# Design review: a minibinder for a Bacillota DUF4387 protein

The starting design is an 86-residue helical minibinder, modelled against a DUF4387 domain-containing protein from Bacillota, possibly a single domain of it.

Target sequence: MVKLVEVAKILRSKNAGPFEITLDVLFDDKEIYDQIKNGGVITKEKVAKIYHLSIEDIHHLVYFDQALGIKITMARKISSGSPGDRDVYGAQQHVPLMNLEL

Starting design: HPEFESEEEEEELYQRVLQFFFLVADDDEKIEKLSKGLSEEDRKLVERLRDLVRSGNSDEERIRRIIAQLLKSEQFRERIIEVEEQ

All structures and binding effects described here are computed, not measured.

The binder lays its first helix across the target's strands and a short neighbouring helix. Its L18 rests on target F64, Q66 and A67, its Q19 hydrogen-bonds to K9 and the backbone of F27 and A67, and its F22 and L23 both cover D24 and L26. In the following loop, binder D26 forms a salt bridge with target K71. Farther along, binder V53 and I63 meet target F64, while S58 and E60 reach Q66.

Each step alters the working design, meaning the best so far. Replacements always refer to binder residues.

## 1. F22→N

As long as F22→N is included, the binder is predicted to underperform the working design badly. The phenylalanine lies against target D24, L26, F64, A67 and G69 through K71, with a backbone hydrogen bond to K71. With asparagine, no reliable pose emerges. A small polar amide probably makes a poor cover for this largely nonpolar patch. F22 stays.

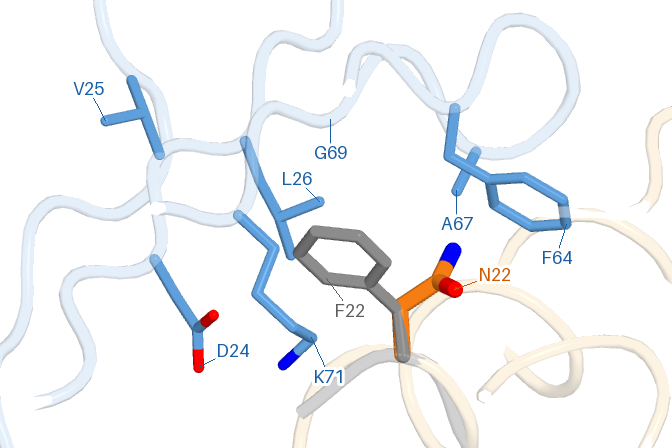
F22→N laid onto the earlier pose, with the old side chain gray, the new one orange, and target residues including L26, F64 and K71 blue. Only one of the repeated predictions is pictured each time, with dashes for its possible hydrogen bonds; the text counts only contacts that most of the models share.

## 2. S55→N

On this prediction, S55→N makes binding essentially no different. Neither serine nor asparagine at this site in the third helix holds a steady contact with the target, so exchanging one small polar group for another plausibly matters little. The replacement is not adopted.

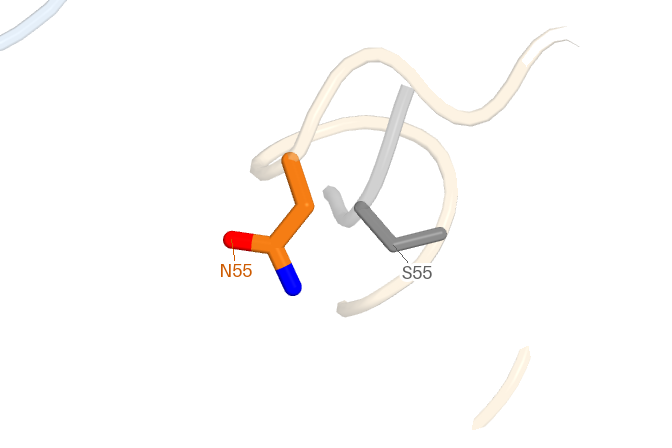
S55→N, with no target residue near enough to draw.

## 3. F22→Y/D26→F

Comparing F22→Y/D26→F with the working design, the predicted advantage lies heavily with the working design. The variant has no dependable pose. Tyrosine adds a hydroxyl to the ring facing target L26 and F64, while phenylalanine removes the charge that paired with target K71. Either could be responsible, and both are dropped.

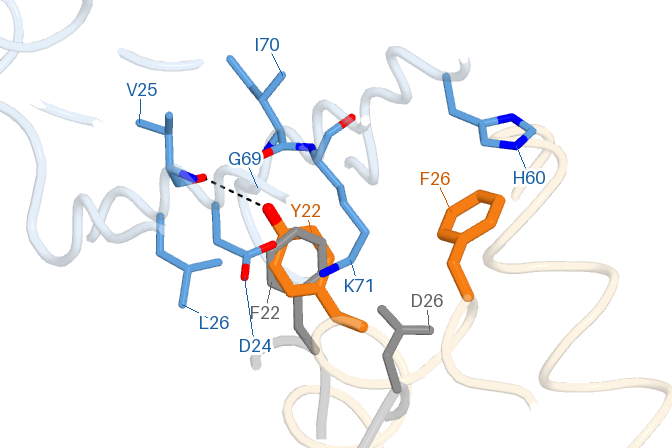
F22→Y/D26→F near target D24, L26, H60 and K71.

## 4. F22→H/I63→Q

Predicted affinity after F22→H/I63→Q stands far below that of the working design. Both original side chains touch target F64, the isoleucine from the fourth helix, and the variant cannot be placed with confidence. Surrounding an aromatic ring with more polar partners is a likely cause, though the two effects cannot be separated. Neither is kept.

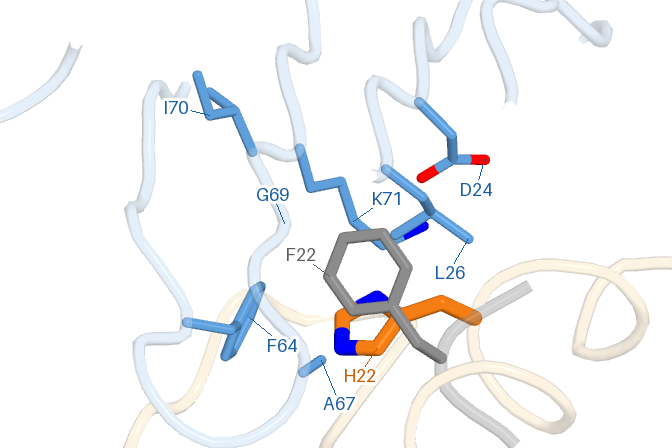
F22→H among target D24, L26, F64 and K71.

## 5. V53→R/G56→K

The V53→R/G56→K variant's modelled affinity seems lower than the working design's. Binder V53 sits against target F64, and the loop residue G56 just grazes it. The variant's pose is uncertain, but two long, positive side chains may fit poorly beside that ring and near the like charge of target K71. The starting design remains in place.

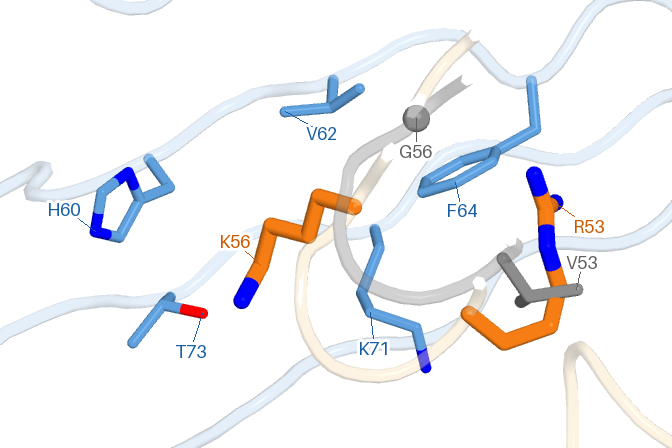
V53→R/G56→K near target H60, V62, F64 and K71.

## 6. F22→V

With F22→V introduced, the binder's predicted affinity rises. Valine reaches less of the target than phenylalanine, but still touches F64 and K71 and preserves the backbone hydrogen bond to K71. Binder Q15 now meets target A67 and L68, and binder D27 forms a salt bridge with target K14. In exchange, binder L18 leaves F64 and S58 loses its bond to Q66.

A compact side chain that remains nonpolar may let the helix seat better as a whole. The variant becomes the working design.

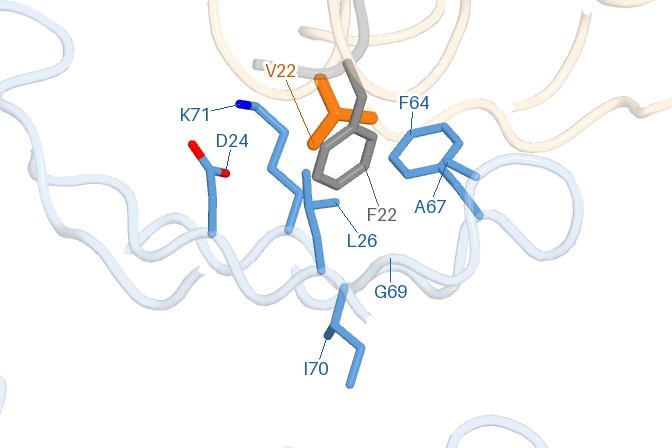
F22→V beside target D24, L26, F64 and K71.

## 7. E41→R/S55→N

With E41→R/S55→N included, the binder is expected to outbind the working design. Position 41 has no steady target contact before or after, and position 55 only brushes target H60 either way. Elsewhere, binder V22 picks up target L26, and E60 gains a backbone hydrogen bond to Q66.

The replaced residues' own contacts do not explain the gain. S55→N alone was neutral in step 2, which hints at the charge reversal, but that was in a different background. Both are carried forward.

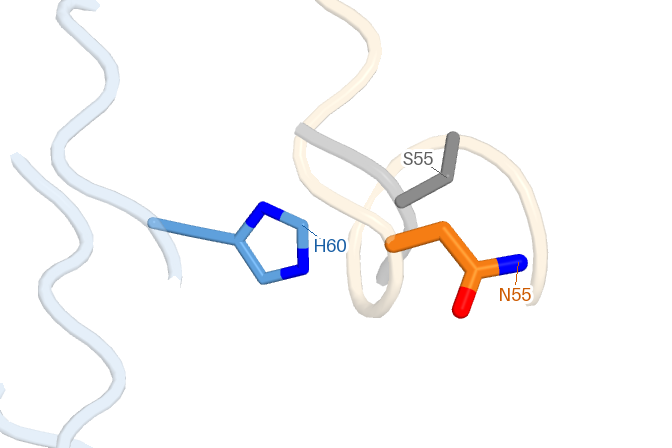
S55→N beside target H60.

## 8. Q15→R

On this prediction, Q15→R leaves binding about the same. Arginine lies along target Q66, A67 and L68 just as glutamine does, while binder E60 loses its backbone bond to Q66. The new charge finds no salt-bridge partner, suggesting that the side chain's stem does the work. Q15 stays.

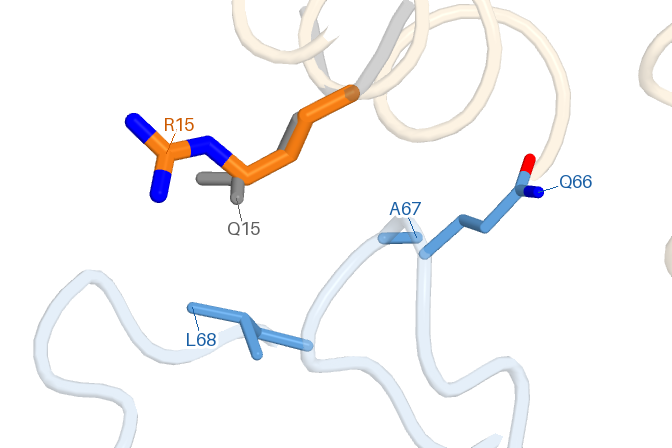
Q15→R against target Q66, A67 and L68.

## 9. V22→A/R64→Q

Between V22→A/R64→Q and the working design, the computed advantage goes to the working design by a wide margin. Binder V22 covers target L26 and F64, and R64 leans on target Q66; the variant finds no convincing pose. Alanine may be too small to fill the space valine occupies, but shortening and neutralizing R64 could also contribute. Both are set aside.

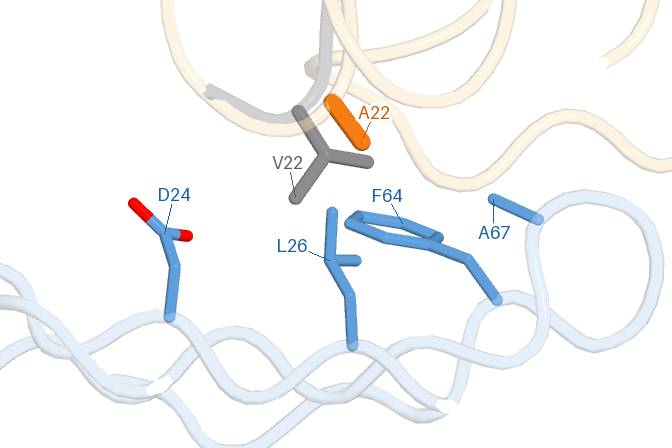
V22→A near target D24, L26, F64 and A67.

## 10. N55→V/G56→E

Modelled affinity after N55→V/G56→E falls well short of the working design's, by a large margin. Position 55 trades a glancing contact with target H60 for equally faint ones with V62 and F64. Glutamate presses on target V62, which glycine only skimmed. Meanwhile binder Q15 loses target A67 and L68, and V22 loses L26.

Added bulk here may push the first helix out of place. That would fit step 5, although G56 is never replaced alone. The pair is discarded.

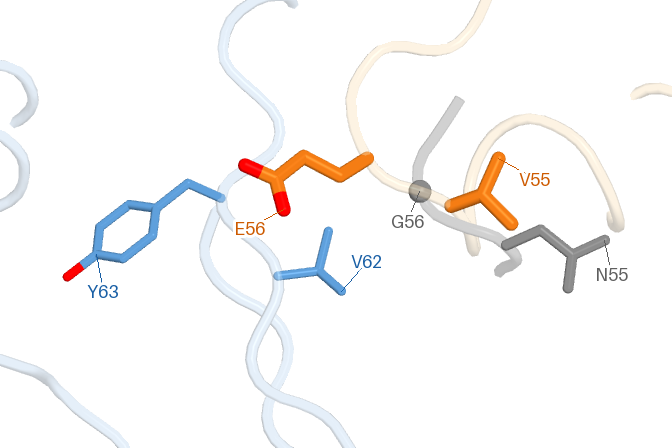
N55→V/G56→E near target V62 and Y63, with the old binder laid onto the new pose.

## 11. D26→S/R54→Q

The D26→S/R54→Q variant appears, in the model, to have lower affinity than the working design. Serine gives up the salt bridge to target K71 and only grazes K14 and N15. Position 54 remains at the fringe of K71, and binder E60 loses its backbone bond to Q66. The missing charge pair is the likelier cause, though it is not isolated. Neither replacement is retained.

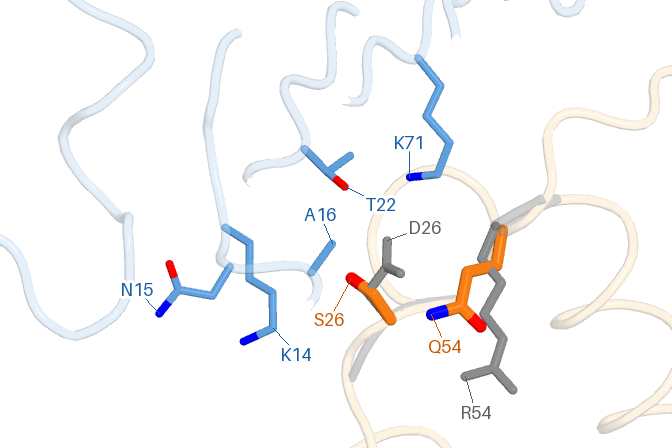
D26→S/R54→Q near target K14, N15 and K71.

## 12. Q19→N

Once Q19→N is introduced, predicted affinity drops sharply. The glutamine lies over target L26 and A67 and hydrogen-bonds to K9 and the backbone of F27 and A67. Asparagine offers the same amide on a chain one carbon shorter, yet yields no trustworthy pose. Reach is therefore probably as important as hydrogen-bonding ability. Q19 stays.

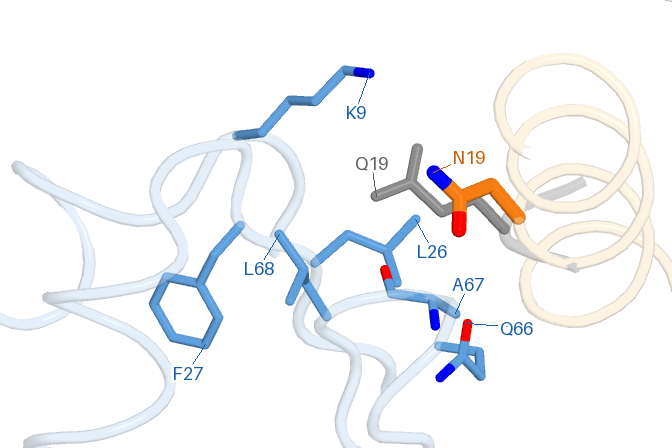
Q19→N among target K9, L26, F27 and A67.

## 13. D26→K/E60→R

As long as it carries D26→K/E60→R, the binder is predicted to trail the working design by far. The variant has no well-defined pose. Lysine turns the attraction to target K71 into a probable repulsion. Binder E60 touches target Q66 and sits near the like-charged D65, so arginine might have helped there, but any benefit is hidden in the combined result. Both are dropped.

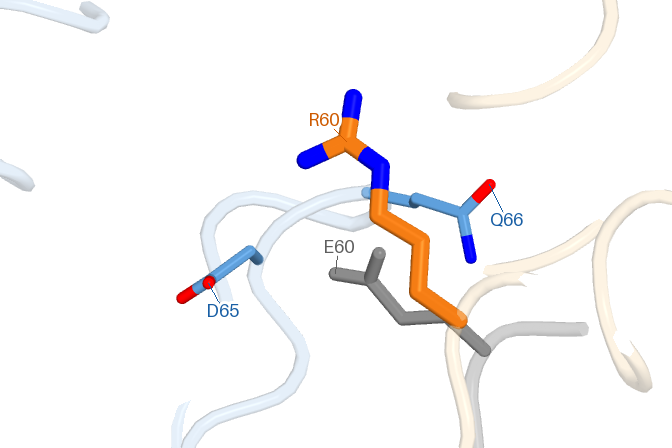
E60→R beside target D65 and Q66.

## 14. Q15→K

By this prediction, Q15→K makes little difference to binding. Lysine keeps contact with target A67 and L68 but lets go of Q66. Binder R64 gains a hydrogen bond to Q66, while E60 loses its own and Q19 loses its bond to the backbone of target F27. As in step 8, this position seems to accept a long side chain whether neutral or positive. The working design is unchanged.

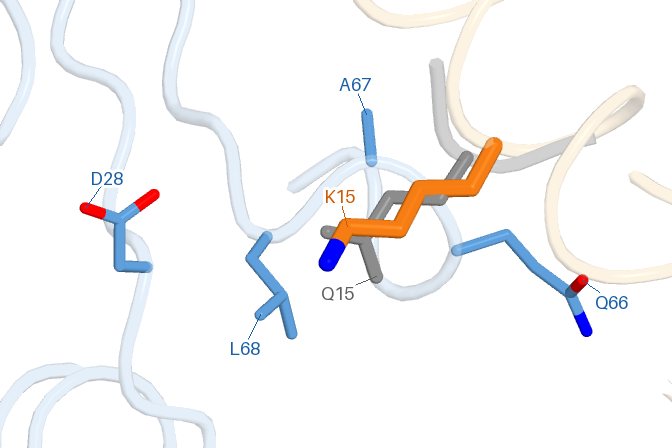
Q15→K near target D28, Q66, A67 and L68.

## 15. D26→E

Setting D26→E against the working design, the predicted advantage goes to the variant. Where aspartate pairs only with target K71, glutamate forms salt bridges with both K14 and K71 and rests against K14, A16 and T22. Binder L23 also regains a backbone hydrogen bond to K14, though V53 slips off K71 and E60 loses its backbone bond to Q66.

The extra carbon apparently lets the acid serve both lysines, outweighing the nearby like charge of target D24. This agrees with the poorer variants carrying phenylalanine, serine or lysine here. D26→E joins the working design.

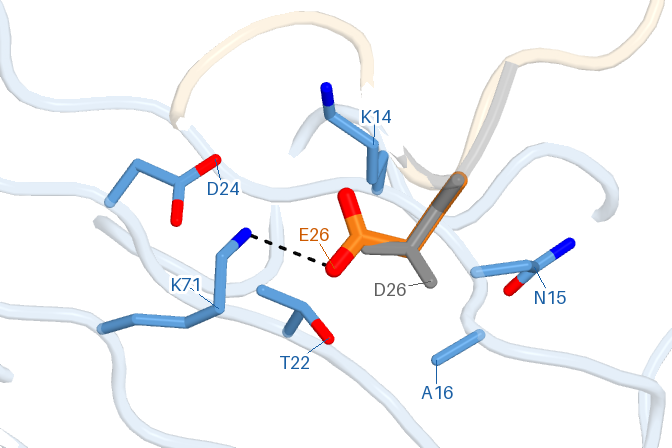
D26→E among target K14, A16, T22, D24 and K71.

## 16. L18→M/I67→L

Computed affinity after L18→M/I67→L stands above that of the working design. Methionine keeps leucine's contacts with target Q66 and A67 and extends to F64. In the fourth helix, L67 meets target Q66, whereas isoleucine had no steady contact. Binder I63 also reaches Q66, L23 gains D24 and V53 returns to K71, while Q15 loses A67, V22 loses D24 and E26 loses T22.

Closer enclosure of target F64 and Q66 is a reasonable explanation, without crediting either replacement alone. Both are carried forward.

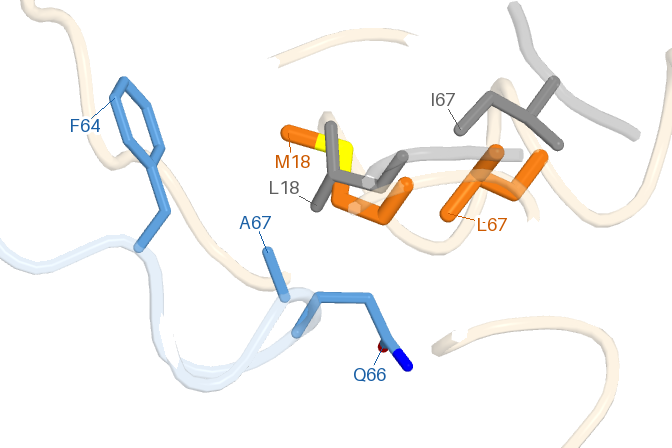
L18→M/I67→L around target F64, Q66 and A67.

## 17. M18→F/L23→W

The M18→F/L23→W variant's predicted affinity seems lower than that of the working design. Phenylalanine touches the same target residues as methionine. Tryptophan retains target I10, R12, L26 and the backbone bond to K14, but loses D24. Binder Y14 and E60 gain contacts with target Q66, and N55 a backbone bond to H60, while V22 leaves L26, S58 leaves F64 and I63 leaves Q66.

One or both rigid rings may hold the helix away from its closest fit. The pair is not adopted.

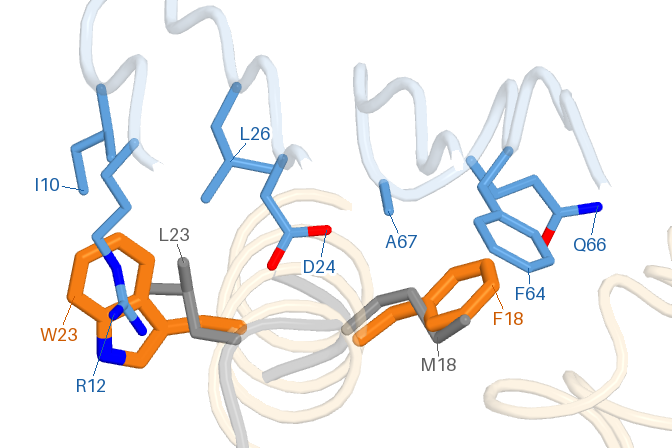
M18→F/L23→W against target I10, R12, L26, F64 and Q66.

## The final design and what the target favors

The best design overall comes from step 16 and carries L18→M/F22→V/D26→E/E41→R/S55→N/I67→L. It is predicted to bind far better than the start, with a confidently modelled interface.

Final design: HPEFESEEEEEELYQRVMQFFVLVAEDDEKIEKLSKGLSERDRKLVERLRDLVRNGNSDEERIRRILAQLLKSEQFRERIIEVEEQ

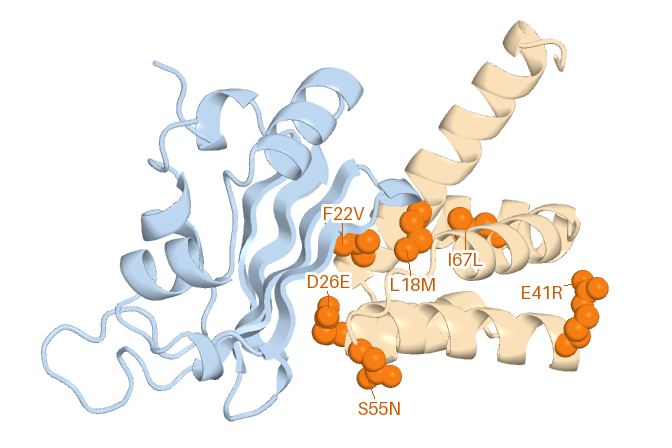
The final complex, with the target pale blue, the binder pale orange and side chains that differ from the start as orange spheres.

The predictions favor moderately sized nonpolar side chains over target L26 and F64. Valine does best among those tried at binder position 22, flanked by methionine at 18 and leucine at 23. Binder V53 and I63 complete the cover of F64, and I63, R64 and L67 gather around target Q66.

For polar contacts, they favor reach: glutamine at binder position 19 for target K9 and the nearby backbone, and glutamate at 26 for target K14 and K71. Position 15 accepts glutamine, arginine or lysine about equally.

They argue against asparagine at 19 or 22. Combined replacements also caution, less firmly, against tyrosine, histidine or alanine at 22, losing the acid at 26, polar residues at 53 or 63, long charged side chains at 56, and aromatic rings at both 18 and 23.